# Mutating a minibinder against biotin carboxyl carrier protein

The target is the biotin carboxyl carrier protein of acetyl-CoA carboxylase from Rhizobium.

Target sequence: MTADIGQVAGAAVEVNEKAGMVTAPVFGVLHASPAPGDPPFVAVGDDVIEGQTLFIIEAMKVFNKIAAPHAGKITRLTDVNGSEVEVGDMLAEIA

Starting binder sequence: SEEFLEEVREFILEALLFEVRAENAYFKKGPEGFTEEEVLDILEELYDNYFEIEELLKEVEDEALRKQLEKLLEEYGQYIEVFEEILSRIMQ

The predicted pose of the binder on its target:
Amino acid sequence: MTADIGQVAGAAVEVNEKAGMVTAPVFGVLHASPAPGDPPFVAVGDDVIEGQTLFIIEAMKVFNKIAAPHAGKITRLTDVNGSEVEVGDMLAEIA
Amino acid sequence: SEEFLEEVREFILEALLFEVRAENAYFKKGPEGFTEEEVLDILEELYDNYFEIEELLKEVEDEALRKQLEKLLEEYGQYIEVFEEILSRIMQ
Repeated sequence: MTADIGQVAGAAVEVNEKAGMVTAPVFGVLHASPAPGDPPFVAVGDDVIEGQTLFIIEAMKVFNKIAAPHAGKITRLTDVNGSEVEVGDMLAEIA
Repeated sequence: SEEFLEEVREFILEALLFEVRAENAYFKKGPEGFTEEEVLDILEELYDNYFEIEELLKEVEDEALRKQLEKLLEEYGQYIEVFEEILSRIMQ
């Protein structure tokens, strides 16, 4: 059973932090859709799997795929598309 | 030249955005959710980009861009195989 994990209020807090809060790992331009005006790659309510690409961040000369850290449902999604994001900015939440 | 490298970066972005669109369509629809026309349209773009990546790898010397192109080539190969398998099942 998960009693030792359940005891941990810190585990409950860690579970929230590990519950799929997807944050920007680098400063750059966020691409959330195939083209301006297109629907985003994913939407709130979509089911995703671990490793599924959610965003591209364009940083300097390098493009970074931002993938879902685990399977789940998108419960929150940034509305920043085509604009700069800072390290740590919330991009998505997966439950 | 700097103009050439910028064009390569633009291509890489476009190819990545298409790859993600194809990936997400696959996960949303599943392998049995595609029509033949949809699969052929996706494969055409995958092939076009795959061949362009191969051509760019002959000319690009920038280490970071080469690593991105090589990774993209590998990923494209995997998706080509996936969509070719889907097409094969449709055409049976």

All structures and binding outcomes described here come from computation, and none has been measured.

## Round 1: L16W+E75F

The starting design is the first template, against which mutations are compared. Its L16, in helix 1, rests against target F63, while E75, in helix 3, forms a salt bridge with target K65. With L16W+E75F, the binder is predicted to bind more weakly and cannot be placed reliably on the target. Tryptophan may crowd F63, and phenylalanine cannot balance the charge of K65, but either mutation could be responsible.

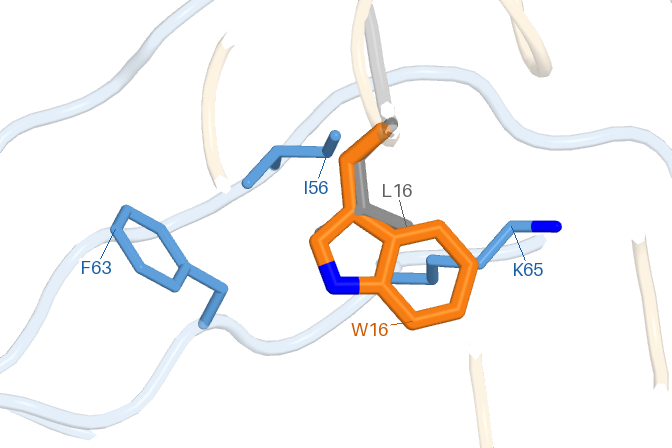
L16W near target I56, F63 and K65, with the old side chain in gray, the new one in orange and target residues in blue. Each close-up shows one of several predicted models, with close polar atoms joined by dashes; only those that persist from model to model count as bonds in the text.

## Round 2: L13K+F27R

Two hydrophobic residues of helix 1 become basic: L13, which contacts target H31 and F63, and F27, which lies against target I49 and Q52. The variant is predicted to bind more weakly. R27 keeps both partners, but K13 no longer reaches H31. Binder E23 gains a hydrogen bond to the target's T53 backbone, while binder N24 loses its bond to Q52. Placing charges against nonpolar surface may be costly at either site.

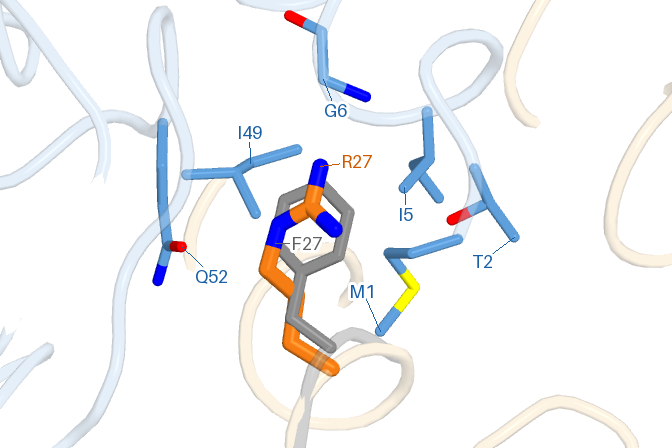
F27R with target M1, T2, I5, G6, I49 and Q52, the old binder superimposed on the new pose.

## Round 3: Q68R

Binder Q68, in helix 3, hydrogen-bonds to the backbone of target K61 and F63 and touches V62. Replacing it with arginine gives weaker predicted binding. R68 only grazes F63, and the backbone bonds disappear, although binder V20 gains contact with target I56 and E23 bonds to the T53 backbone. A positive charge is probably unwelcome so near target K61 and K65.

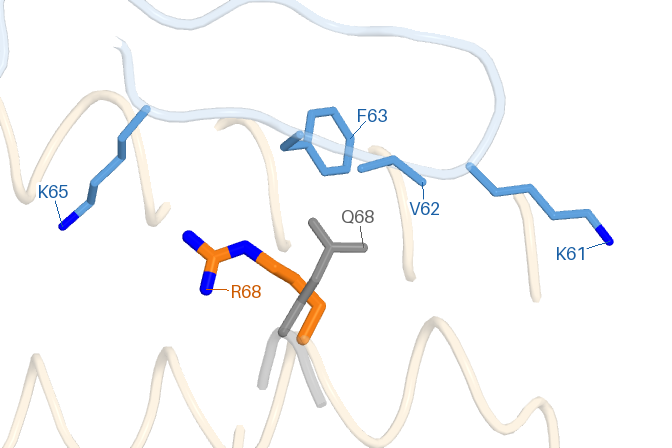
Q68R beside target K61, V62, F63 and K65.

## Round 4: L17E+F27P

In helix 1, L17 covers target P34 and F41, and F27 meets target I49 and Q52. L17E+F27P is predicted to bind more weakly, with no dependable bound arrangement. A carboxylate is a poor partner for nonpolar rings, and proline can disrupt a helix, so both mutations are plausible causes.

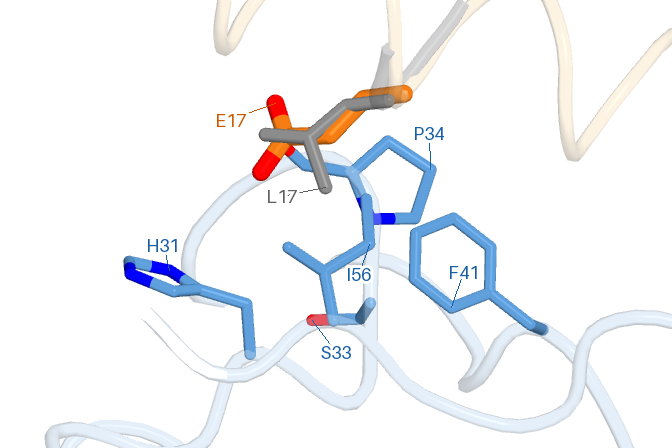
L17E among target H31, S33, P34, F41 and I56.

## Round 5: L13F+Q68V

These mutations flank target F63: binder L13 touches it and H31, while binder Q68 bonds to its backbone and that of K61. The pair is predicted to bind much more weakly, and its position on the target is uncertain. A rigid ring may not fit where leucine does, and valine is short and poorly suited to a helix. Their separate effects are unknown.

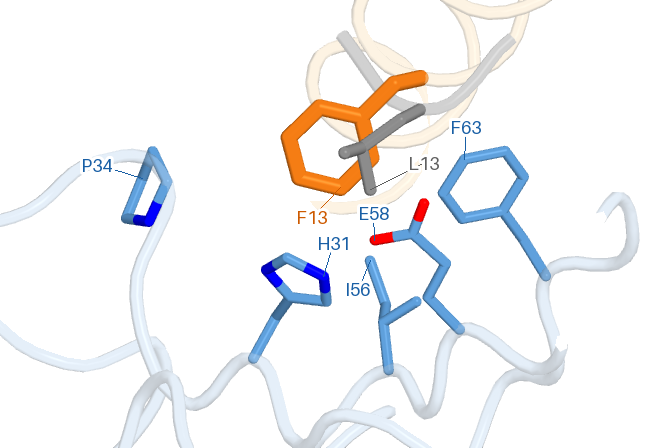
L13F with target H31, P34, I56, E58 and F63.

## Round 6: L17N+E19Y

Binder L17 lies over target P34 and F41, and E19, also in helix 1, forms a salt bridge with target K65. Predicted binding is weaker with L17N+E19Y. N17 retains both contacts and hydrogen-bonds to the P34 backbone, while Y19 lies along K65 and hydrogen-bonds to it. Binder N24, however, loses its bonds to target F41 and Q52. The new neutral bonds may not make up for these losses, the missing charge pair and the smaller hydrophobic surface.

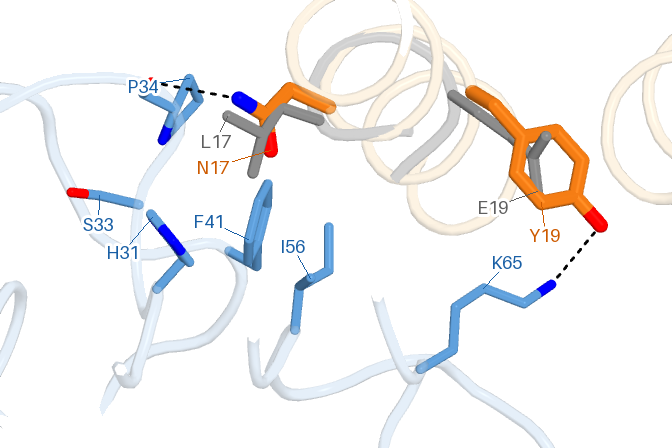
L17N+E19Y with target H31, S33, P34, F41, I56 and K65.

## Round 7: E19R

Here the salt bridge between binder E19 and target K65 is the only contact directly altered. E19R is predicted to bind much more weakly, and no convincing complex emerges. The likely reason is charge reversal, which turns attraction to K65 into repulsion.

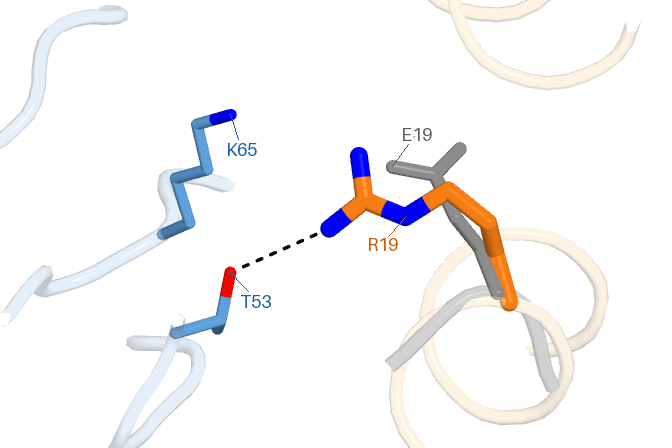
E19R near target T53 and K65.

## Round 8: E19G+E75V

Binder E19 and E75 reach target K65 from helices 1 and 3, each forming a salt bridge. With both replaced, the design is predicted to bind much more weakly and finds no well-defined placement. K65 is left without either acidic partner, and glycine may also loosen helix 1. Together with rounds 6 and 7, this suggests that position 19 needs its negative charge.

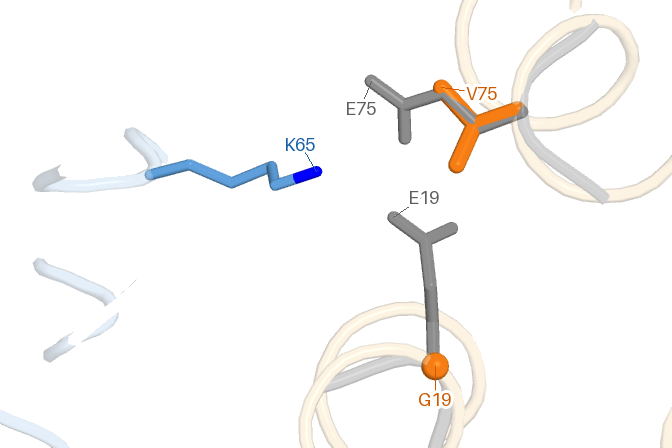
E19G+E75V near target K65, with the variant superimposed on the earlier design's pose.

## Round 9: L17Y+V20I

Two neighbors on helix 1 grow larger: L17, which touches target P34 and F41, and V20, which touches target F41 and T53. The variant is predicted to bind about as tightly as the template, which is retained. Both new residues keep the old contacts and reach target I56, and Y17 hydrogen-bonds to H31. This patch seems to accept larger, mostly nonpolar side chains without rewarding the added contacts.

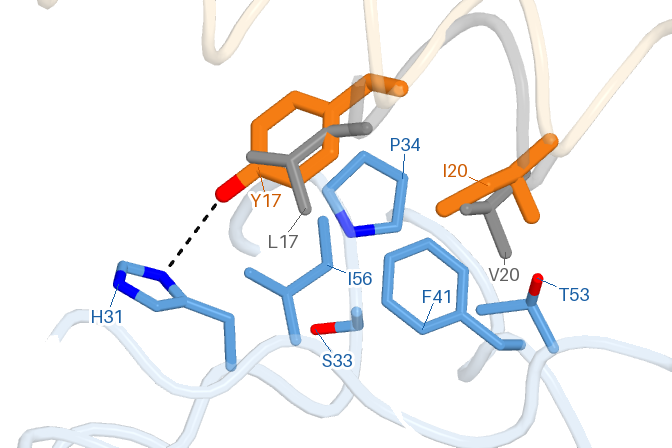
L17Y+V20I with target H31, S33, P34, F41, T53 and I56.

## Round 10: Q68F

Phenylalanine replaces binder Q68, the residue that touches target V62 and bonds to the backbone of K61 and F63. Predicted binding is essentially unchanged, and the template keeps its glutamine. F68 leans against target F63, and binder V20 reaches I56. Aromatic contact may compensate for the lost hydrogen bonds, an exchange that the charged arginine of round 3 apparently cannot make.

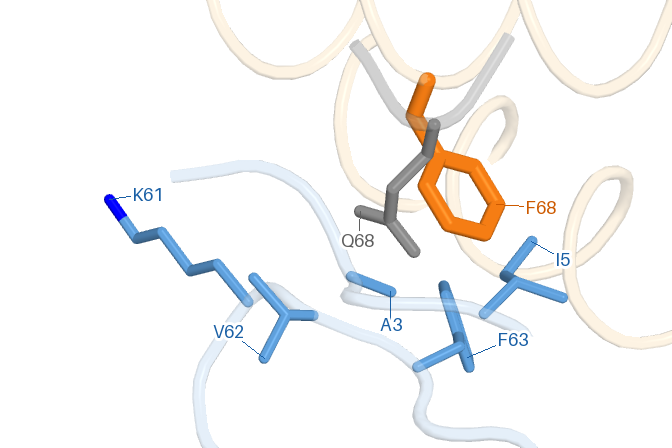
Q68F with target A3, I5, K61, V62 and F63.

## Round 11: E23R

Binder E23, in helix 1, hydrogen-bonds to target T53. The arginine variant is predicted to bind much more weakly, and its docking is unresolved. Arginine cannot accept a hydrogen bond as glutamate does, and it may also be repelled by the nearby target K65.

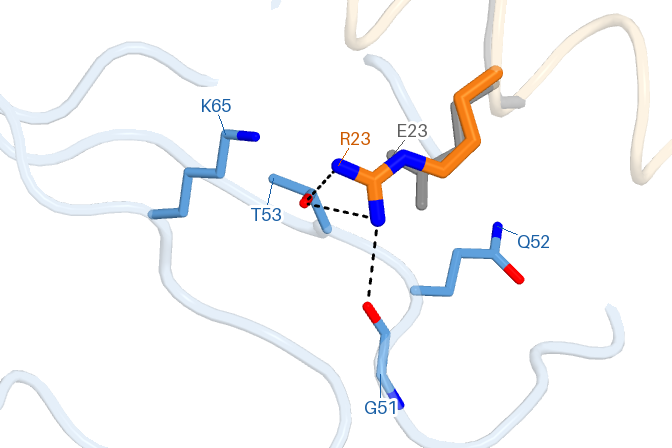
E23R near target G51, Q52, T53 and K65.

## Round 12: F27V+A64T

Binder F27 sits against target I49 and Q52, whereas A64, in helix 3, has no persistent target contact. F27V+A64T is predicted to bind much more tightly and becomes the template.

V27 keeps both partners, and T64 brushes target K61 and V62. Binder V20 now reaches target I56, and E23 bonds to the T53 backbone, but both contacts also appear in the weaker Q68R variant, so they hardly explain the gain. A compact residue at 27 may let the helix seat better, though its effect cannot be separated from that of T64.

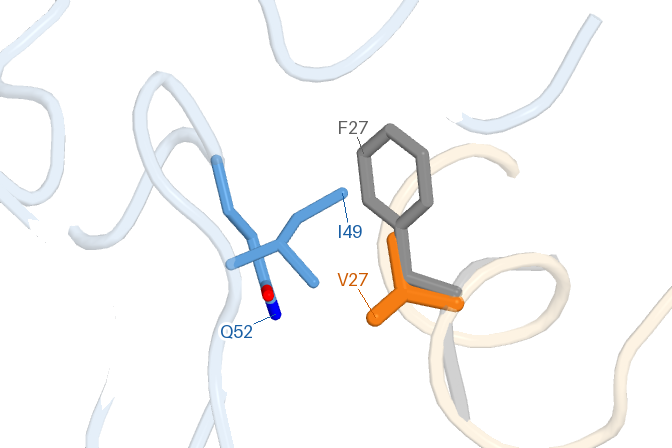
F27V beside target I49 and Q52, with the old binder superimposed on the new pose.

## Round 13: E6A+Y26K

Neither E6 nor Y26, both in binder helix 1, touches the target consistently. Mutating the two gives tighter predicted binding, and both changes join the template. A6 and K26 make no lasting contact either. Elsewhere, binder L17 reaches target I56, and N24 settles against Q52 while losing its bond to the F41 backbone. The contacts offer no clear explanation, though the higher net charge could suit this acidic target.

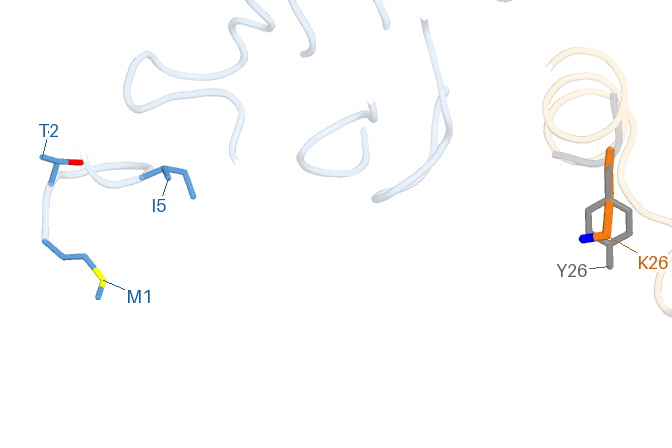
Y26K with target M1, T2 and I5.

## Round 14: N24R

In the current template, N24 of helix 1 lies against target Q52 and hydrogen-bonds to it and to the T53 backbone. N24R is predicted to bind much more weakly. R24 turns to target F41, touching it and bonding to its backbone, and forms a salt bridge with D46. Meanwhile binder K28 loses its own bridge to D46, and L17 loses contact with target H31 and I56. Arginine seems merely to replace an existing charge pair while giving up asparagine's close polar fit.

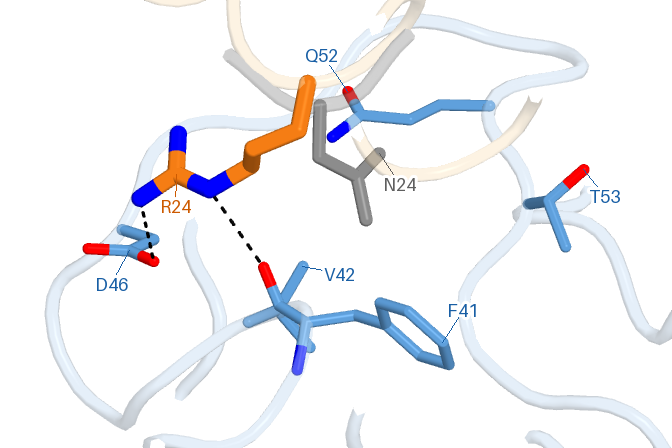
N24R among target F41, V42, D46, Q52 and T53.

## Round 15: R21M

Binder R21, in helix 1, rests on target P34. With methionine there, the design is predicted to bind more tightly, and R21M is carried into the template. M21 touches both P34 and F41. Its flexible, uncharged side chain probably extends the hydrophobic cover over these rings without the cost of partly burying a charge.

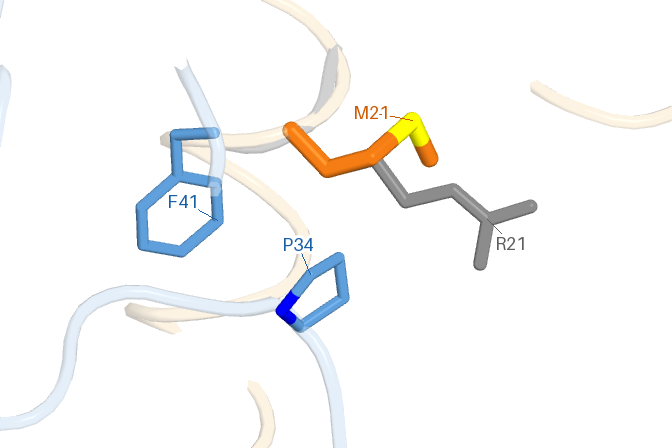
R21M beside target P34 and F41.

## Round 16: V20A+N24R

Binder V20 contacts target F41, T53 and I56, and N24 bonds to Q52 and the T53 backbone. V20A+N24R is predicted to bind more weakly than the template. A20 falls short of I56, and R24 again turns to F41 and D46. Binder R9 gains contact with target F63, but E23 loses a hydrogen bond to T53. The lost polar bonds probably matter, as in round 14, while alanine's own effect remains unclear.

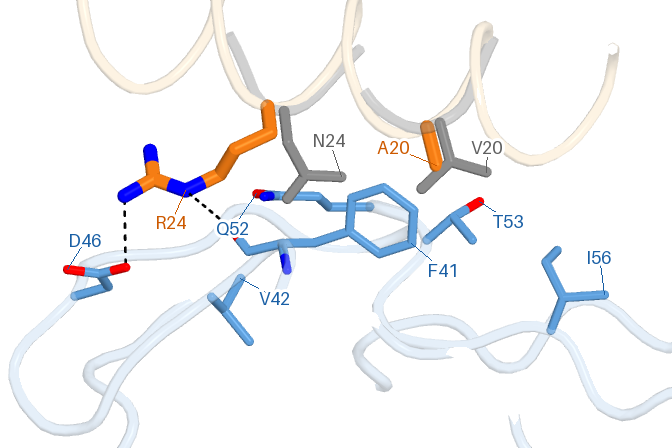
V20A+N24R with target F41, V42, D46, Q52, T53 and I56.

## The final design

The best design is the template from round 15, carrying E6A+R21M+Y26K+F27V+A64T. It is predicted to bind much more tightly than the starting binder, with a confidently modelled interface.

Final binder sequence: SEEFLAEVREFILEALLFEVMAENAKVKKGPEGFTEEEVLDILEELYDNYFEIEELLKEVEDETLRKQLEKLLEEYGQYIEVFEEILSRIMQ

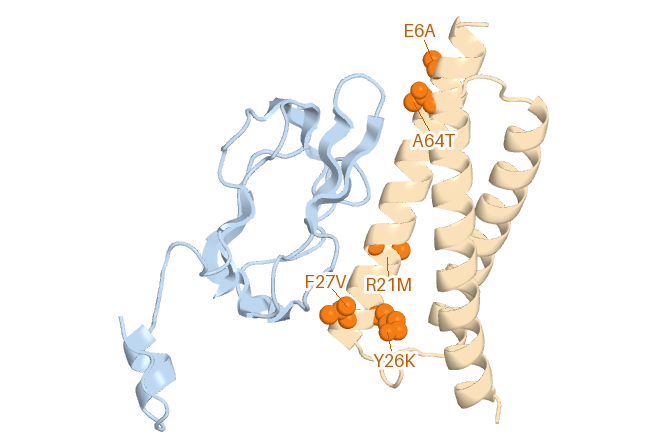
The final complex, with the target in pale blue, the binder in pale orange and side chains that differ from the start as orange spheres.

## What this target wants from a binder

The predictions favor a hydrophobic stripe along helix 1. Binder I12, L13 and L16 gather around target F63, while L17, V20 and M21 cover the patch formed by P34, F41 and I56. Methionine is preferred to arginine at 21. Extra bulk at 17 and 20 is tolerated without benefit, whereas variants with larger rings at 13 or 16, or with charged or small polar residues at 13 or 17, fare worse, always alongside a second mutation. Against target I49 and Q52, a compact valine at 27 is favored, at least together with threonine at 64.

Around this stripe, the predictions favor specific polar partners: glutamates at 19 and 75 for target K65, with the clearer evidence at 19, glutamate at 23 for T53, and asparagine at 24 for Q52 and the T53 backbone. Binder K28 already pairs with target D46. Position 68 accepts either glutamine, which bonds to the target backbone, or phenylalanine, which meets F63.

The clearest substitution to avoid is arginine at 19, 23, 24 or 68, since each alone weakens predicted binding. Proline or glycine within helix 1 is also suspect. A new hydrogen bond or salt bridge is best weighed against the contacts it displaces.